The starting design was an 84-residue minibinder that lay against mannitol 2-dehydrogenase from Alphaproteobacteria with two strands and two helices. Every structure and outcome here reflects a prediction model's view of the interface, and none was measured in a lab.

Target sequence: MIVQFAGCTDTDLAHYIEETVAFPSTMVDRIVPATTDEDRISISRTLKVLDQWPITTEPFSQWVIEDRFPTGRPAWEIAGATFVQDVAAFELMKLRLLNGSHSTLAYLGFLAGHRTVSQTMAAPGFKQLIKALMEIESAPTLPKLEGFDLSSYQAALIHRFENHALHHLTSQIAMDGSQKLPQRLLNTIQERLDGGGSIDRLALGVAAWMRYVTGKDEAGTPIDVRDPLSGQLLDQTQGKFAPDEIMDALLSFRQIFTARLAANELFREKLRLALGSLYAVGSAETVRRYAEIAM

Starting binder: GNVIVQLTIEMDYDDGFPFVKIAIRWVPGNDDEETKKLKKKARKLKIKIMGLIMMGDPKNEEEIRRLIRELMEVVLELYRRAKS

A model of the two together, with the target as the first chain:
């Protein structure tokens, strides 16, 4: 939903109000792939906060927030106005903590035979792995924002990942990994490498995606890999059995991996170890082992 | 017309998690000290509101409502000061 003060005159304010009254009345079915009653209650409470709009000339308690973000921004935006840098910081926090953890859980969880994120979180080692991923590897790459407690956000995410009422499907989160991996995992990895930080758990998430896109699960059953590049990913990995060969084939995709990252020896070493473990002992045992890493 | 102050509130969903983006835009100019204080307050309120919504804790609903009302009053005062 976009709520804007046209803000120059009482006539401009009236025109702004008329435009905003046309907002659609619900957000419940927007982009949520699996929605529970708990999520709907949370969304409804958020929308009711905006019902108390302070303008007394109109019944604004009926306004509903809906995500409407026009391509290219409206032409009437103020010249010299920009989105505040704070919005970008919150988006990066969401991308690296929420979305990065979700992708990692989705690929590892799916390979371990778990249908949902909450089932994955309940399995041995996964909670410890995700806590360490966020605290040790992802969070150190994020800006500090005065007035926001990043540790509390991490704890809130863990609580939501464990919530079985949310029904977040691993197979659905796994979609389009070739398009999502750069901003969810790879940019974080590059920043960690540049700063001399560990990447063990981030690399495991990438390795899990690598095994997933080969198109066969741990029982040899075909995976329906939904990805714009799925045909090319399959073509490059089909007939390869050694984890090193699979890794090298996938690292050649410049649409996903920058040349700089793909050539980084530490990244390649950590991927080799993680992908090797996934093939040798499977996702569940690999996660248990990685959960015991102290750093 | 002339848009002096713009408050944009955007709700989005990603991986089943809601979040709110709050952006405040105004025409650059020479601000007096009270206008500078109001802008700092608006930024602090924006950060706190976005952070609380992103946490997703239902117990914060009343505080979120109060902060949104406070933010809107600050934005309206910025508008009144810019209009005069």
């Amino acid at each position: 939903m976009i709520v804007q003060f046209a803000g120059c005159t009482d006539t401009d304010l009236a025109h702004y109000i008329e435009e905003t009254v046309a907002f659609p009345s619900t957000m419940v079915d927007r982009i949520v792939p699996a929605t529970t009653d708990e999520d709907r209650i949370s969304i409804s409470r958020t929308l009711k906060v905006l019902d108390q709009w302070p303008i007394t000339t109109e019944p604004f308690s009926q306004w509903v927030i809906e995500d409407r973000f026009p391509t290219g921004r409206p032409a009437w935006e103020i010249a010299g106005a920009t989105f505040v840098q704070d919005v970008a910081a919150f988006e990066l926090m969401k991308l690296r903590l929420l979305n990065g953890s979700h992708s990692t859980l989705a690929y590892l969880g799916f390979l371990a035979g778990h249908r949902t994120v909450s089932q994955t979180m309940a399995a041995p080692g996964f909670k410890q792995l995700i806590k360490a991923l966020m605290e040790i590897e992802s969070a150190p790459t994020l800006p500090k924002l005065e007035g926001f407690d990043l540790s509390s956000y991490q704890a809130a995410l863990i609580h939501r990942f464990e919530n079985h009422a949310l029904h977040h499907l691993t197979s659905q989160i796994a979609m389009d990994g070739s398009q999502k991996l750069p901003q969810r995992l790879l940019n974080t990895i590059q920043e960690r490498l540049d700063g001399g930080g560990s990447i063990d758990r981030l690399a495991l998430g990438v390795a899990a995606w690598m095994r997933y896109v080969t198109g066969k699960d741990e029982a040899g059953t075909p995976i329906d890999v939904r990805d714009p590049l799925s045909g090319q990913l399959l073509d490059q990995t089909q007939g390869k059995f050694a984890p090193d060969e699979i890794m090298d084939a996938l690292l050649s995709f410049r649409q996903i991996f920058t040349a700089r990252l793909a050539a980084n020896e530490l990244f390649r070493e950590k991927l080799r170890l993680a992908l090797g473990s996934l093939y040798a002992v499977g996702s569940a045992e690999t996660v248990r082992r990685y959960a015991e890493i102290a750093m | 017309g002339n848009v002096i102050v713009q408050l944009t509130i955007e709700m989005d969903y990603d991986d089943g998690f809601p979040f709110v983006k709050i952006a405040i835009r105004w025409v650059p100019g020479n601000d007096d000290e009270e206008t500078k204080k109001l802008k700092k307050k608006a930024r602090k309120l924006k950060i706190k509101i976005m952070g609380l919504i992103m946490m997703g804790d239902p117990k914060n609903e009343e505080e979120i409502r109060r902060l949104i009302r406070e933010l809107m009053e600050v934005v309206l005062e910025l508008y009144r000061r810019a209009k005069s």

The binder's first strand paired with the backbone at the target's N-terminus. Around the turn between the strands, binder D14 and D15 reached target K94, N99, H102 and R184, while binder F17 nestled among target residues including L98, L157 and F161. Along the first helix, binder R43 and K46 formed salt bridges with target D86, and binder I47, M50 and M54 gathered around target F90.

The first step, D12E in the first strand, seemingly raised predicted affinity above that of the starting design. Binder D12 had no stable contact, whereas E12 just reached target K94 in a shifted pose. The extra methylene may have brought the acid nearer that lysine's positive charge. E12 was carried forward.

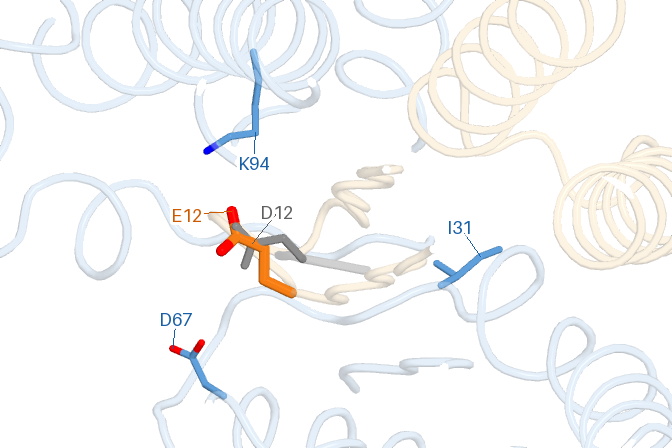
D12E is shown with target I31, D67 and K94, with the old side chain gray, the new one orange and target residues blue. The close-ups each come from a single predicted structure, whose polar contacts are dashed; the description keeps to bonds found in a majority of the models.

Judged against the best design so far, R80S in the second helix left the modelled hold neither firmer nor looser. Neither arginine nor serine made a lasting contact, which probably explains the indifference. R80 stayed.

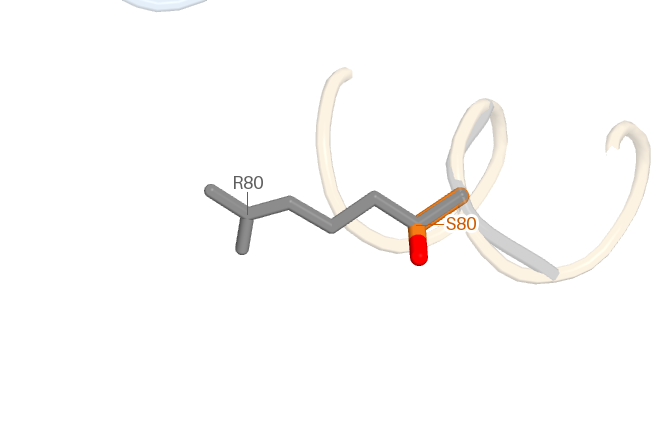
R80S is shown with the old binder laid onto the new pose and no target residue close enough to draw.

By the model's reckoning, V3I in the N-terminal loop gave about as good a binder as the best design so far. Valine had rested against target F69 and W76, and the larger isoleucine met P74 and W76. This looked like an even trade of nonpolar contacts, and it was not kept.

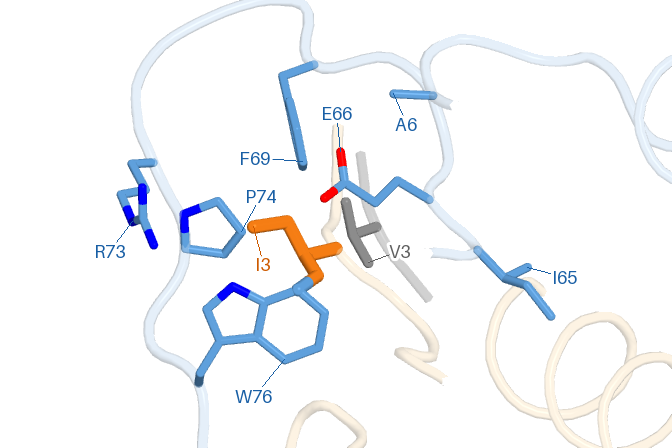
V3I is shown with target F69, P74 and W76 among its neighbours.

Relative to the best design so far, M50H in the first helix with E61L in the second weakened the predicted interaction. Histidine kept methionine's contact with target F90 but lost V87, while leucine met target L50 in place of P24 and V28. Binder K46 and I47 also stopped packing against target D86. A polar ring may have suited the nonpolar patch less well than flexible methionine, but neither substitution was tested alone. Both were dropped.

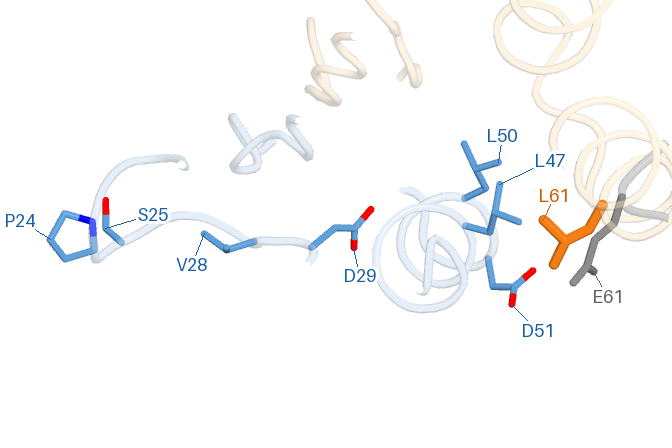
E61L is shown near target P24, V28 and L50.

In this model, R65K in the second helix appeared to leave binding no better or worse. Arginine had leaned on target P24, and the shorter lysine found no regular partner, suggesting that this contact contributed little. R65 stayed.

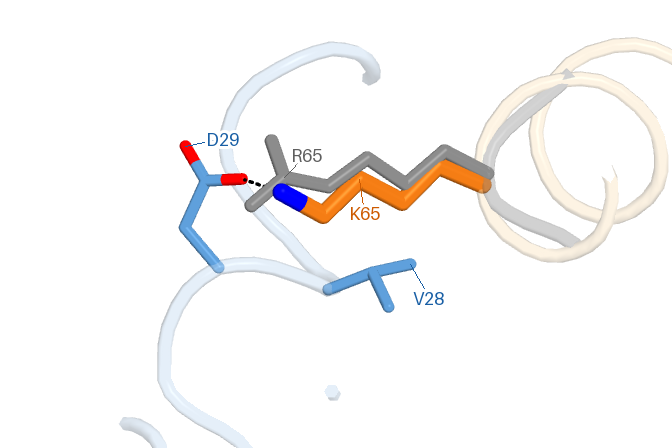
R65K is shown near target V28 and D29, with the old binder laid onto the new pose.

Combining Q6N and D14A in the first strand was computed to be unfavorable for binding. Binder position 6 touched target W76 with either amide. At position 14, however, alanine gave up aspartate's salt bridges to target K94 and R184 and its hydrogen bond to N99, merely grazing K94. Removing the acid from a basic site was the likelier cause, though the pairing left that unproven. Neither was kept.

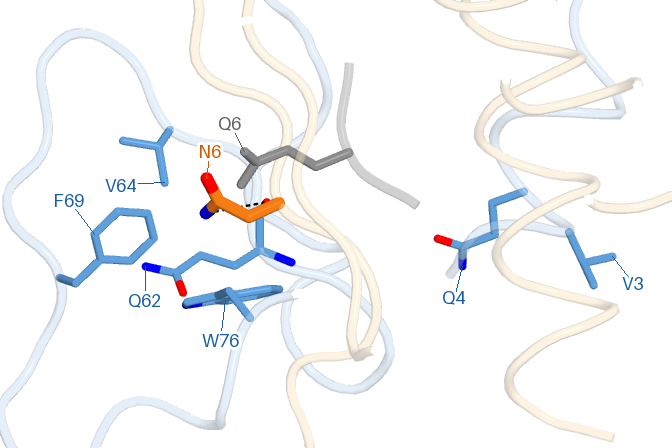
Q6N is shown near target Q62, V64 and W76.

With M54Q in the first helix and M72R in the second, predicted affinity seemed far lower than that of the best design so far. Binder M54 had fitted among target F90, F148 and Y153, of which glutamine retained only Y153. Binder position 72 had no persistent contact before or after. A polar amide plausibly suited the aromatic cluster poorly, although the arginine could also have disturbed the binder. Both were discarded.

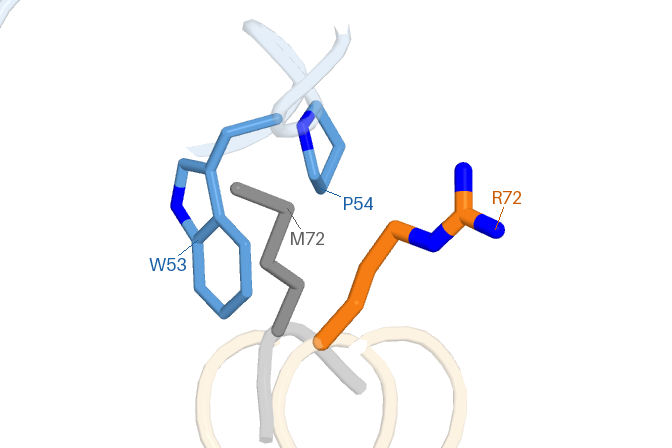
M72R is shown near target W53 and P54, with the old binder laid onto the new pose.

Judged against the best design so far, F19M in the second strand loosened the modelled hold. Both side chains touched target F90, E91 and K94, so the immediate partners did not explain the loss. Nearby, binder D15 lost its bonds to target N99 and R184, although the turn gained backbone hydrogen bonds. The rigid ring may have helped position that turn, and F19 was retained.

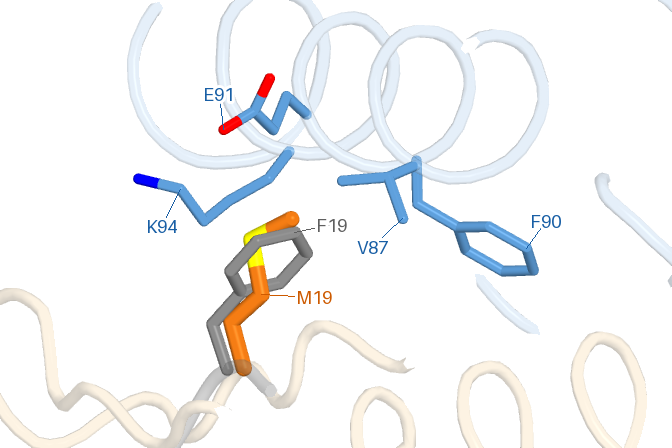
F19M is shown with target V87, F90, E91 and K94.

By the model's reckoning, E61R in the second helix bound about as well as the best design so far. Glutamate had lain against target P24 and V28, while arginine settled on nothing. With no salt bridge to break in this pose, reversing the charge apparently cost little. It was not adopted.

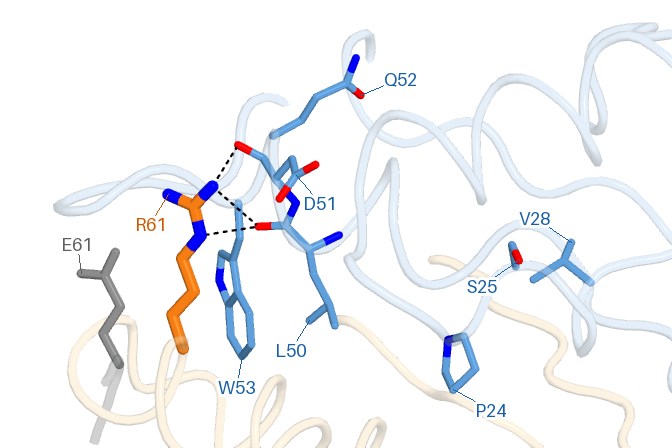
E61R is shown near target P24, V28 and D51.

Relative to the best design so far, R25N in the second strand made the predicted interaction neither stronger nor weaker. Arginine had rested on target W76, close to the like charge of target R73, whereas asparagine only brushed target A79. Relief from repulsion may have offset the lost packing. R25 stayed.

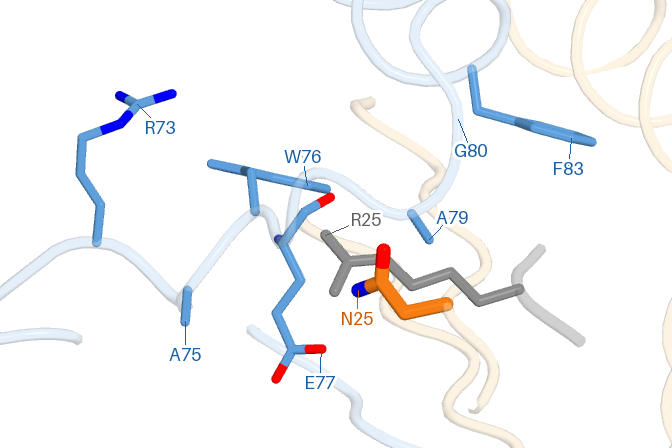
R25N is shown near target R73, W76 and A79.

In this model, D14E in the first strand with M54S in the first helix appeared to leave the design far worse at binding. Glutamate kept the salt bridge to target K94 but lost R184 and N99. Small, polar serine kept target Y153 but lost F90 and F148, just as glutamine had. Both large losses therefore involved pulling away from the aromatic cluster, which implicated binder M54 without isolating it. The pair was rejected.

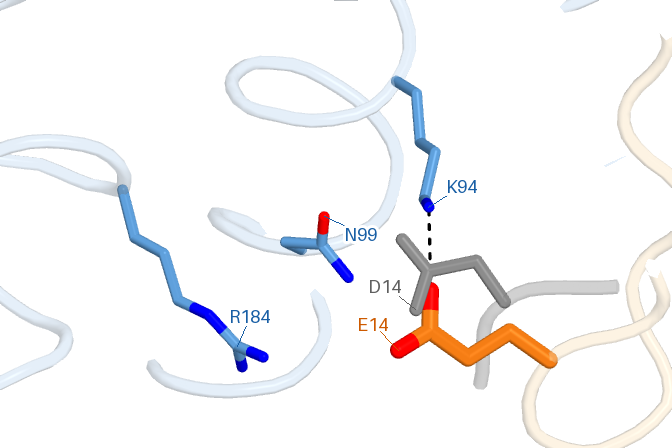
D14E is shown with target K94, N99 and R184.

M11F in the first strand with A23K in the second was favorable for predicted binding. Phenylalanine exchanged methionine's contacts with target M27 and L47 for W53. Lysine gave up alanine's contact with target F83 and skimmed V87. As the pose moved, binder M54 also gained target M93. Aromatic packing against the tryptophan may have helped, but the credit could not be divided. Both joined E12 in the best design so far.

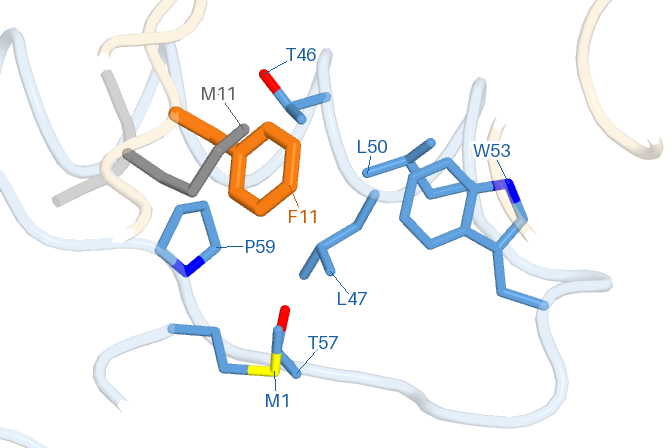
M11F is shown near target L47, L50 and W53.

D15E in the turn with E61D in the second helix seemingly gave higher predicted affinity than the best design so far. Binder E15 kept the bonds to target H102 and R184, lost N99 and added a salt bridge to K180, despite approaching the like charge of target D51. Binder E61 had no stable partner by then, whereas D61 formed a salt bridge with target R30. Either acid's new length may have improved charge pairing, and both were carried forward.

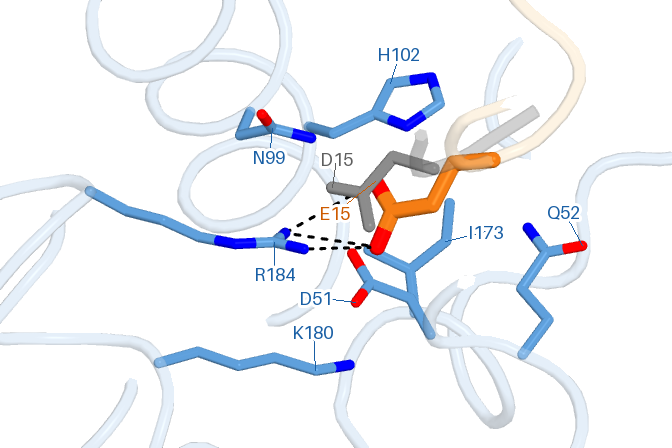
D15E is shown near target D51, H102, K180 and R184.

Judged against that design, I4R in the N-terminal loop with I47K in the first helix loosened the computed hold. Binder I4 had only lightly touched target I65, E66, D67 and W76, and arginine grazed I65 alone. Lysine at position 47 stayed against target D86 without forming a salt bridge, and lost isoleucine's contact with F90. Placing a charge beside that ring was a plausible, unisolated cause. Neither was kept.

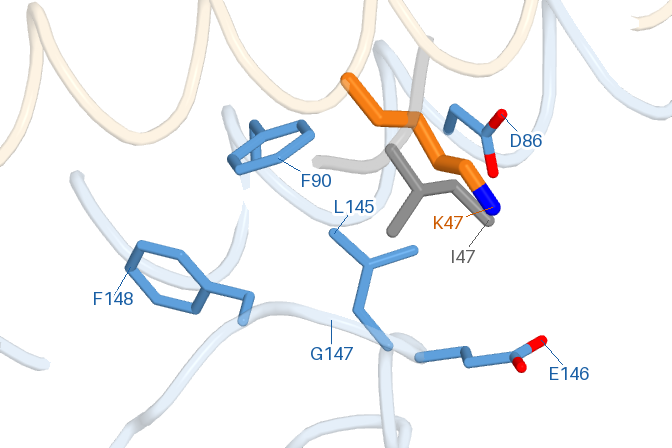
I47K is shown near target D86, F90 and F148.

By the model's reckoning, Y13E in the first strand gave about as good a binder as the best design so far. Tyrosine had made glancing contact with target K48 and L50, and glutamate made none that lasted. The position appeared peripheral, and Y13 stayed.

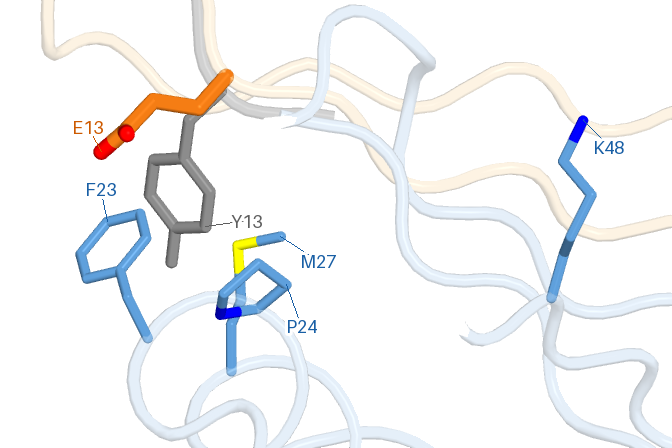
Y13E is shown with target F23, P24, M27 and K48.

The best design overall carried M11F, D12E, D15E, A23K and E61D. It was predicted to bind far better than the start, with a confidently modelled interface. The pose had shifted at every step, and the first strand now paired with the backbone of target W63 and I65.

Final binder: GNVIVQLTIEFEYDEGFPFVKIKIRWVPGNDDEETKKLKKKARKLKIKIMGLIMMGDPKNDEEIRRLIRELMEVVLELYRRAKS

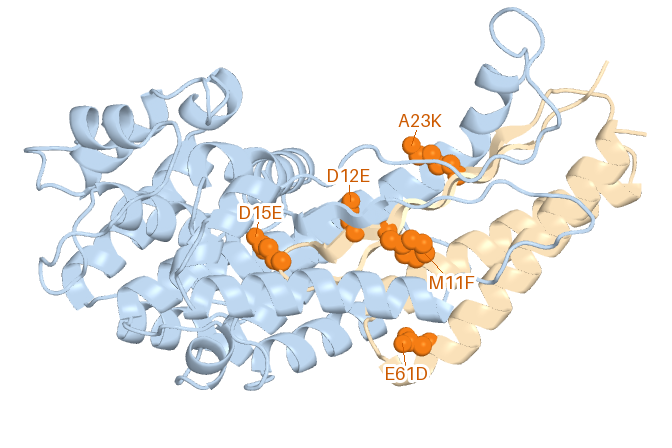
The final complex is shown with the target pale blue, the binder pale orange and the side chains that differ from the start as orange spheres.

The predictions favored acids around the binder's turn, facing target K94, K180 and R184: glutamate at 12, aspartate at 14 and glutamate at 15. They also favored phenylalanine at binder 19 and nonpolar I47, M50 and M54 around target F90. Binder F17 in its largely hydrophobic pocket, and binder R43 and K46 beside target D86, held their places but were never varied. Only E12 and F19 showed their advantage in single substitutions, so the other preferences, including binder F11, K23 and D61, rested on paired changes. The changes to avoid were removing or lengthening the acid at binder 14, exchanging the ring at 19 for methionine, and putting polar side chains at 47, 50 or, above all, 54.